# Side-chain replacements in a nanobody directed at an Entotheonella ACT domain protein

The surface covered by the nanobody was a helical face of an ACT domain-containing protein from Entotheonella, where acidic and polar side chains lay among hydrophobic ones.

Target sequence, possibly a single domain of the protein: MSCILRIILNSVNSLDEFKSIFSDNNIEIRHLNSDKSKYVILLEFNENIILDTLESYIEANQSDIISYRFIISIDTEYDTRIIDVPDNVVEAIRRLGGDVRFKYTFIDEDMDEDMDES

Starting nanobody (VHH, 121 residues): QVQLVESGGGSVQAGGSLRLSCAASGVGNNVLREGWFRQAPGKQREFVAAILVKVSYPYYADSVKGRFTITRDNAKNTMYLQMDSLKPEDTAVYYCNATIRFPGERPEDYWGQGTQVTVSS

Structure prediction before any mutation:
């Protein structure tokens, strides 16, 4: 199971500030596939994320943030599975709000999917 | 009315130091982020340093890390940029910027008029 916070921005300044603040975290940055004037940040959400800092960033950049979403991905070889969402992810969702998406993938040799959506 | 007033700009030799100040008035305790941008002639305005005020978290552009230090006196609503080991490439007009959210409103950006920093070889 993995958790990624996806943020869509319309400002290079907000993007550069994100990179500066979260430089020690695992991040991936690209253009939005459907609109190359926009940026997509994929932040791996783990125990190293400082929620107070992330919350302050989001608040200060609210005008430049188009959306943000937690993506919880579950890969399994079973047709059903019970999962527990980590406490820090639950707390982040509670404090930050935003959309939450669960991605459930039954593992097959050919079932690798791109997690980025437009 | 929000006012951001920069001071402390000037001319120094390479390797020298300057300290910029930005005094904010009309902001109360509503400042979310305060920082510095700079613009050299013929270039786009670029980020230098900022602080997330509520968590007192400073952050910097890679080009200035280890040389510049941003601090904020929250009681005075005054932000400082200590610039050490200055290089000719740091020559620019430096702008104070603040992101402020008054109750019931959206966050808004405010800018000072700028202060000139010149670093000679």
């Amino acid at each position: 199971m993995s958790c990624i916070l996806r943020i869509i921005l319309n400002s290079v300044n907000s993007l550069d500030e994100f990179k500066s603040i979260f430089s020690d975290n695992n991040i991936e940055i690209r253009h939005l596939n459907s609109d190359k004037s926009k940026y997509v940040i994929l932040l791996e959400f783990n125990e190293n994320i400082i929620l107070d800092t992330l919350e302050s960033y989001i608040e200060a950049n609210q005008s430049d943030i188009i959306s943000y979403r937690f993506i919880i991905s579950i890969d399994t070889e079973y047709d059903t599975r019970i999962i527990d969402v980590p406490d820090n992810v639950v707390e982040a969702i509670r404090r930050l709000g935003g959309d939450v998406r669960f991605k459930y993938t039954f593992i097959d040799e050919d079932m690798d999917e791109d997690m980025d959506e437009s | 009315q929000v006012q951001l007033v920069e001071s402390g700009g000037g001319s120094v030799q390479a390797g020298g130091s300057l300290r910029l100040s930005c005094a904010a008035s009309g902001v109360g305790n509503n400042v979310l982020r305060e920082g510095w941008f700079r613009q050299a002639p013929g270039k786009q305005r670029e980020f230098v340093a900022a602080i997330l005020v509520k968590v007192s978290y400073p952050y910097y552009a890679d080009s200035v890390k280890g040389r510049f230090t941003i601090t904020r006196d929250n009681a005075k609503n005054t932000m400082y940029l200590q610039m050490d080991s200055l290089k000719p490439e740091d020559t620019a007009v430096y702008y104070c910027n603040a992101t402020i959210r008054f109750p019931g409103e959206r966050p808004e950006d405010y800018w000072g008029q700028g202060t000139q920093v010149t670093v000679s070889s």

All structures and changes in binding were predicted by computation, and none was checked experimentally. Each mutant was built from and compared with the reference, meaning the best design up to that point. Numbering is sequential along each chain and follows no antibody scheme. Residues belong to the nanobody unless attributed to the target.

## 1. Mutant R33L/Y57A/Y59D

Relative to the starting design, R33L, Y57A and Y59D made the predicted interaction far weaker. In CDR1, R33 had formed a salt bridge with target E17. In CDR2, Y57 had rested on target I21 and T53, and Y59 on target E17, S20 and I21. The mutant could not be placed reliably. Losing the salt bridge while adding an acid near target E17 was plausibly costly, although the individual effects were unresolved.

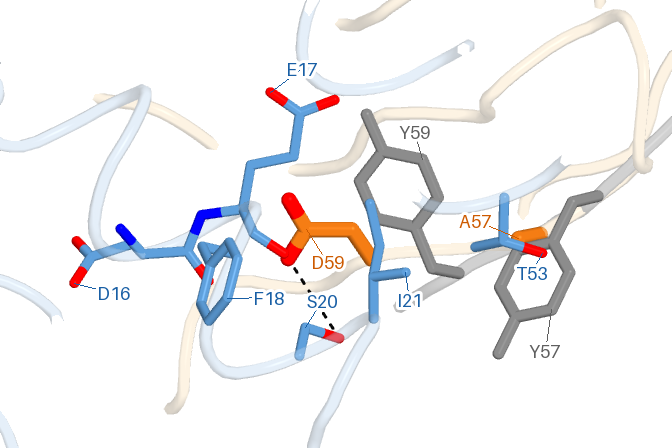
Y59D and Y57A near target E17, S20, I21 and T53, with old side chains in gray, new ones in orange and target residues in blue. Dashes in these pictures mark polar contacts in a single prediction; the text goes by what most predictions agree on, which may be fewer bonds.

## 2. Mutant L32A

With L32A, the nanobody was predicted to bind more loosely. Alanine at this CDR1 position still met target E59 and A60, but L52 lost contact with target I21. The shorter side chain may have covered less surface or altered how the loops sat.

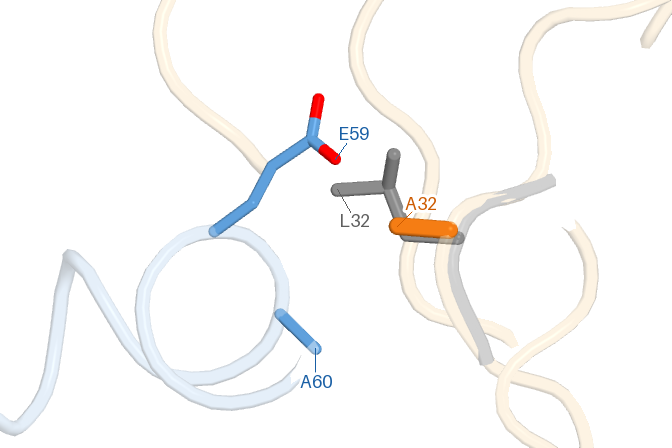
L32A beside target E59 and A60.

## 3. Mutant Y59L

The expected effect of Y59L was that binding stayed about the same, so the reference was retained. Leucine covered target E17, S20 and I21 as tyrosine had, suggesting that the aromatic ring was dispensable. Framework F47 gained contact with target N13 and D16, whereas target I21 lost its packing with L52 and its backbone hydrogen bond with the nanobody's Y57.

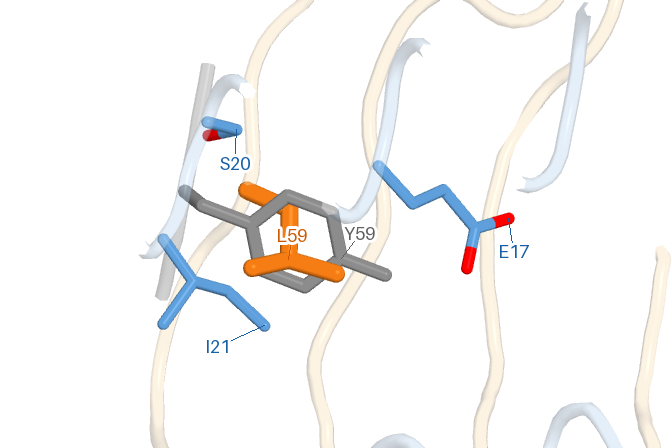
Y59L with target E17, S20 and I21.

## 4. Mutant V55Y/Y57V/Y59N

Compared with the reference, the CDR2 replacements V55Y, Y57V and Y59N weakened the modelled interaction. Y55 added contacts with target E55 and S56, and K54 gained a salt bridge to target E55. However, V57 lacked the hydrogen bond to the backbone of target I21, and N59 no longer lay against target E17. These losses may have outweighed the additions.

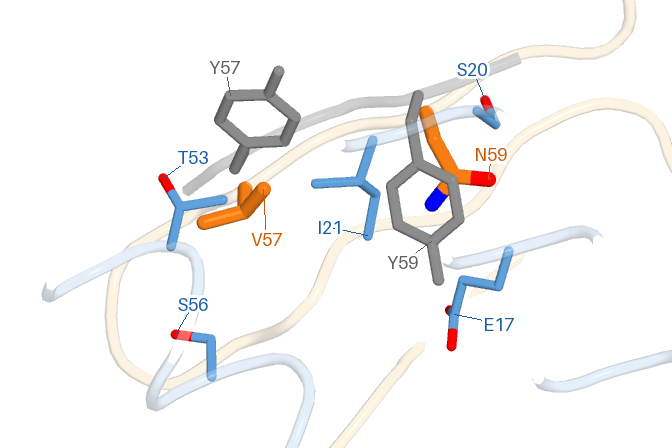
Y59N and Y57V among target E17, S20, I21, T53 and S56.

## 5. Mutant Y59K

Carrying Y59K, the nanobody was computed to bind far more loosely, and no dependable binding geometry emerged. Although target E17 offered an opposite charge, tyrosine had also covered target S20 and I21. Since leucine was tolerated, this patch probably favored a bulky hydrophobic partner over a charged one.

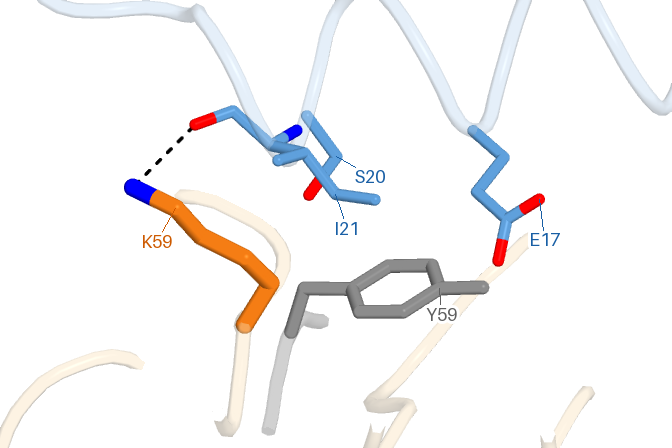
Y59K next to target E17, S20 and I21.

## 6. Mutant P107L

The predicted consequence of P107L was weaker binding. At this CDR3 position, leucine lay against target Q62 just as proline had, so the contacts did not explain the decline.

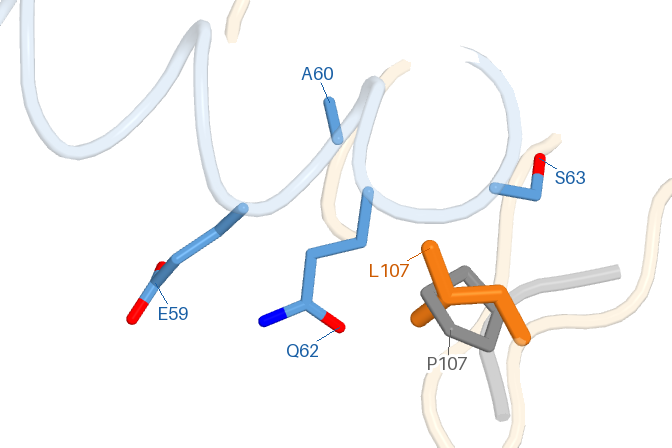
P107L alongside target E59, A60, Q62 and S63.

## 7. Mutant L32Y

Against the reference, L32Y made the computed interaction much weaker. Leucine had fitted against target E59 and A60, whereas the tyrosine mutant had no well-defined placement. The large, rigid ring may have lacked room so close to the helix.

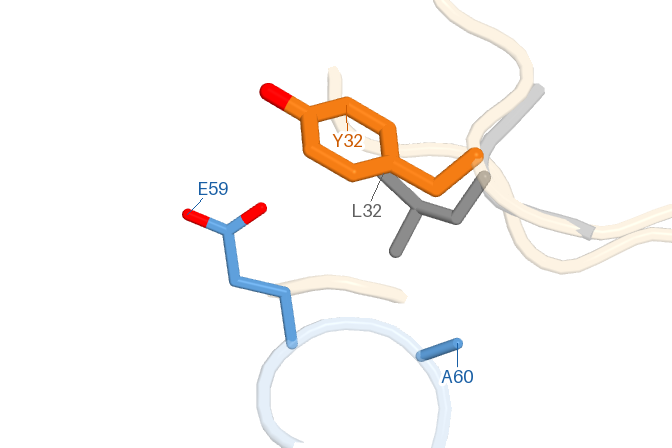
L32Y near target E59 and A60.

## 8. Mutant R33S/Y57T/R106K

With R33S, Y57T and R106K, the nanobody was expected to hold the target more loosely. S33 only grazed target A60, giving up arginine's salt bridge to target E17 and hydrogen bond to target N61. T57 scarcely reached target T53, and P107 left target Q62. Neither residue at CDR3 position 106 engaged the target steadily, which pointed to the other replacements without isolating either.

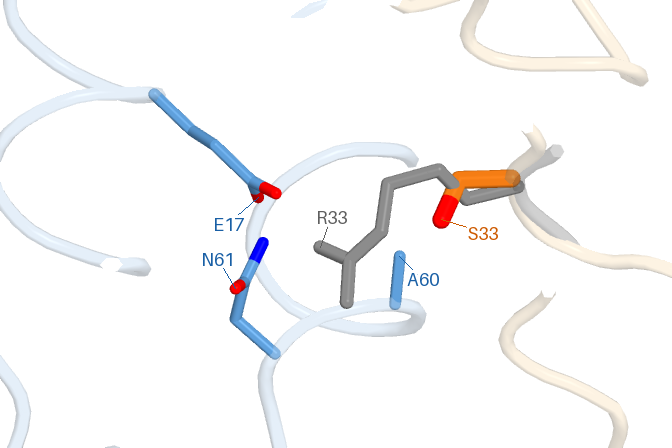
R33S with target E17, A60 and N61.

## 9. Mutant R101S

The modelled effect of R101S was that binding became neither stronger nor weaker, and the replacement was not kept. This CDR3 arginine had formed a salt bridge with target E59 and a hydrogen bond with target Q62, while serine made no persistent contact. Those bonds may have repaid little more than the cost of desolvating and ordering a long side chain.

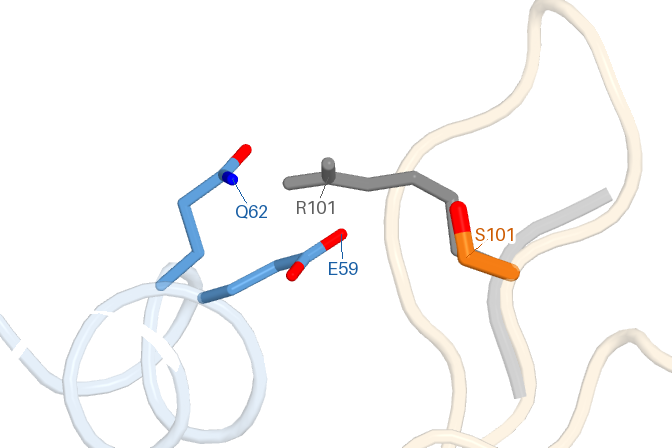
R101S beside target E59 and Q62.

## 10. Mutant L52I/K54H/Y59V

Relative to the reference, L52I, K54H and Y59V greatly weakened the predicted interaction. In CDR2, L52 had nestled among target I21, S56 and Y57, K54 had paired with target E59, and Y59 had covered target E17, S20 and I21. The mutant's position was uncertain. Poorly fitting β-branched side chains and the lost charge were both possible causes.

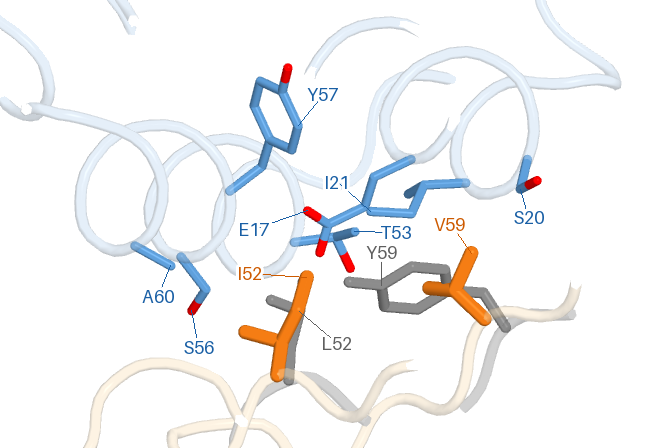
L52I and Y59V among target E17, S20, I21, S56 and Y57.

## 11. Mutant L32A/Y57L/P107A

With L32A, Y57L and P107A, the nanobody was predicted to bind more tightly, and this mutant became the reference. A32 still met target E59 and A60, while L57 only brushed target I21 and T53. A107 exchanged proline's packing for a backbone hydrogen bond to target Q62.

In the framework, R45 and F47 gained backbone hydrogen bonds to target N13, against which F47 also packed. The combination may have let the nanobody settle differently. L32A had been unfavorable alone, so its inclusion was no evidence that it helped.

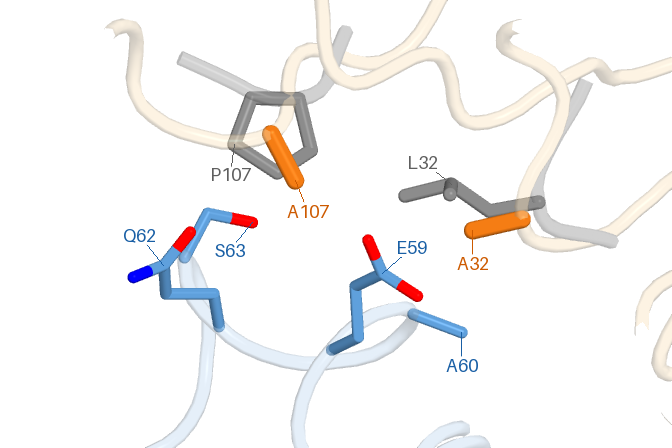
L32A and P107A with target E59, A60, Q62 and S63.

## 12. Mutant L52G/T99P/R106V

The expected result of L52G, T99P and R106V was far weaker binding. In the new reference, L52 had contacted target I21, S56 and Y57, while T99 and R106 in CDR3 had touched target A60 and Q62, respectively. No trustworthy arrangement was found for the mutant. Glycine removed a hydrophobic side chain and proline may have distorted the backbone, but the effects could not be separated.

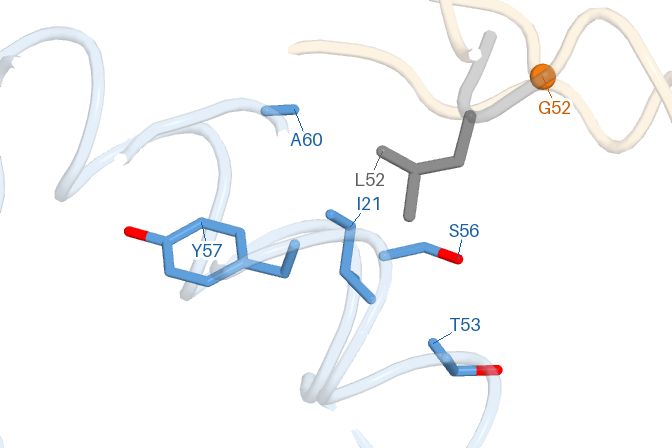
L52G, laid onto the earlier design's pose, near target I21, S56 and Y57.

## 13. Mutant R33H

Compared with the reference, R33H made the modelled interaction weaker. Histidine hydrogen-bonded to target E17 and still touched target A60, but lost arginine's salt bridge and its hydrogen bonds to target N61 and the backbone of target A60. F47 also ceased packing against target N13. The shorter, mostly neutral ring apparently could not match arginine's reach and charge.

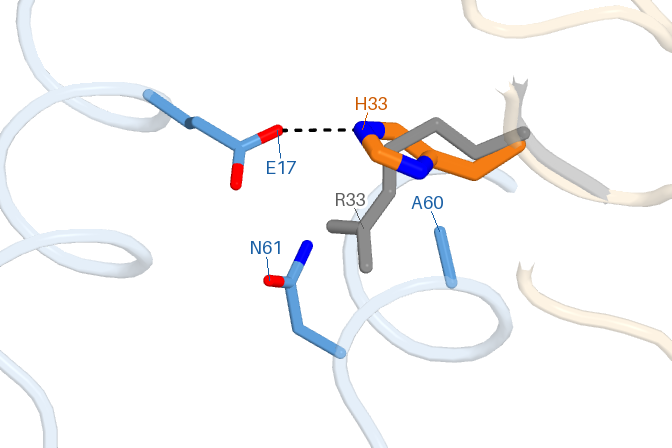
R33H near target E17, A60 and N61.

## 14. Mutant A107P

After the reversion A107P, the nanobody was computed to bind much like the reference, so A107 stayed. Proline lay against target E59 and Q62 in place of alanine's backbone hydrogen bond, and A32 lost contact with target A60. P107A therefore seemed unnecessary for the gain in mutant 11, leaving Y57L, alone or with L32A, as the likelier source.

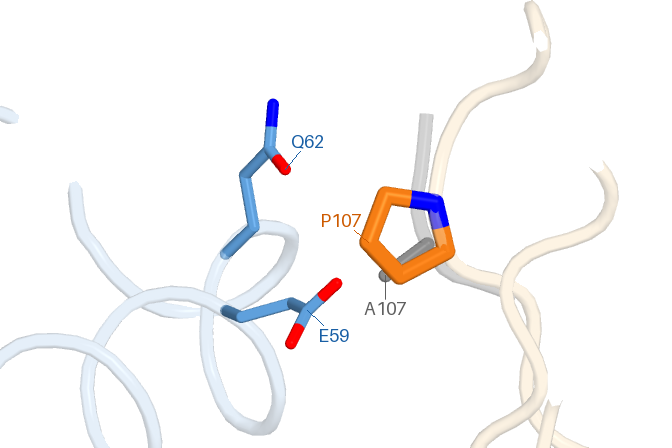
A107P next to target E59 and Q62.

## 15. Mutant A32D/R33H/R106S

The predicted effect of A32D, R33H and R106S was a large loss of binding. D32 brought a negative charge close to target E59, H33 lacked the salt bridge to target E17, and S106 lost contact with target Q62. R101 also traded its salt bridge to target E59 for hydrogen bonds. Charge repulsion plausibly compounded the penalty seen with R33H alone.

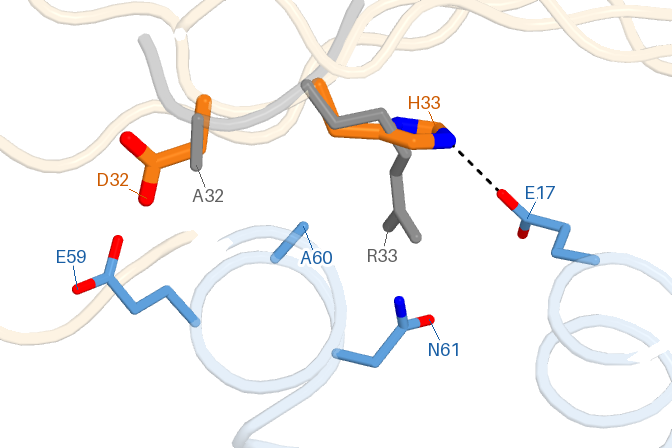
R33H and A32D with target E17, E59, A60 and N61.

## 16. Mutant L57W

Relative to the reference, L57W made the computed interaction far weaker. Tryptophan packed against target I21, which leucine had only skimmed, but target N13 lost its contact with F37 and its hydrogen bonds to the R45 and F47 backbones. The bulky ring may have tilted the framework away, improving local contact at a greater cost elsewhere.

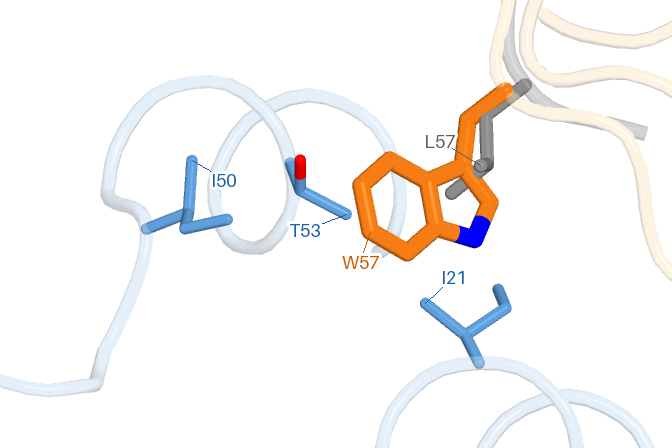
L57W beside target I21, I50 and T53.

## 17. Mutant V55T/R101F/R106N

Bearing V55T, R101F and R106N, the nanobody was predicted to bind much more loosely. T55 kept contact with target D52 but lost target T53. F101 lay against target E59 and Q62 without the former salt bridge, and N106 hardly reached target Q62. Because R101S had been tolerated in the earlier reference, the missing salt bridge alone seemed an insufficient explanation.

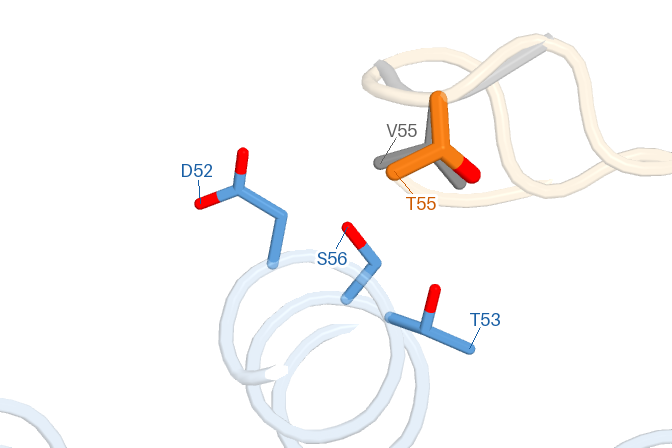
V55T near target D52, T53 and S56.

## 18. Mutant T99A

The expected effect of T99A was stronger binding, and the replacement was kept. Alanine touched target A60 as threonine had. Further along CDR3, R106 gained a hydrogen bond to the backbone of target Q62, A107 packed against that residue, and D109 hydrogen-bonded to target S63. The smaller side chain probably allowed the loop to approach more closely.

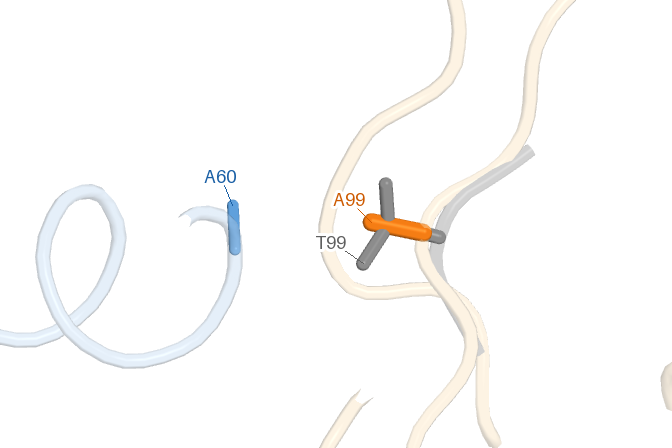
T99A beside target A60.

## The resulting design and the preferences of the target

The best design was mutant 18, which carried L32A, Y57L, T99A and P107A. It was predicted to bind far better than the starting nanobody, and its interface was modelled with confidence.

Final sequence: QVQLVESGGGSVQAGGSLRLSCAASGVGNNVAREGWFRQAPGKQREFVAAILVKVSLPYYADSVKGRFTITRDNAKNTMYLQMDSLKPEDTAVYYCNAAIRFPGERAEDYWGQGTQVTVSS

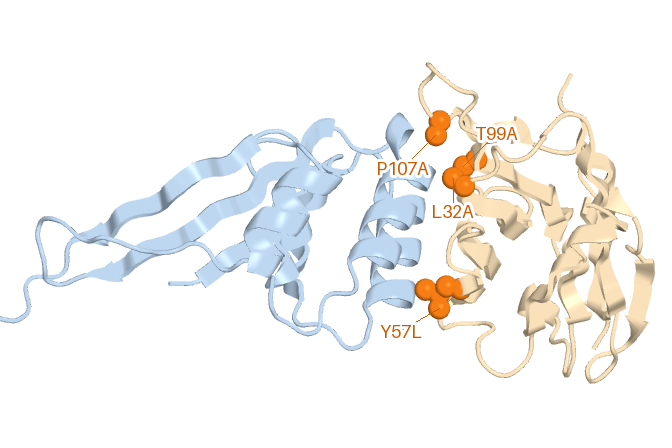
The whole final complex, with the target in pale blue, the nanobody in pale orange and side chains that differ from the start as orange spheres.

The predictions favored a long, positive side chain at position 33, where arginine reached target E17, A60 and N61, and tyrosine or leucine at position 59 over target E17, S20 and I21. Leucine at position 52 appeared to support the neighboring hydrophobic patch, although it was never replaced alone. Alanine was preferred to threonine at position 99, and position 107 accepted alanine or proline. Leucine at position 57 accompanied improved predicted binding, with F37, R45 and F47 seated against target N13. The salt bridge from R101 was dispensable, at least in the starting design.

The predictions disfavored tyrosine at position 32, histidine at 33, tryptophan at 57, lysine at 59 and leucine at 107. Combined replacements also cautioned against acids facing target E17 or E59. Overall, they favored preserving R33 and the hydrophobic cover of target I21, with surrounding side chains compact enough for both the framework and CDR3 to reach the target.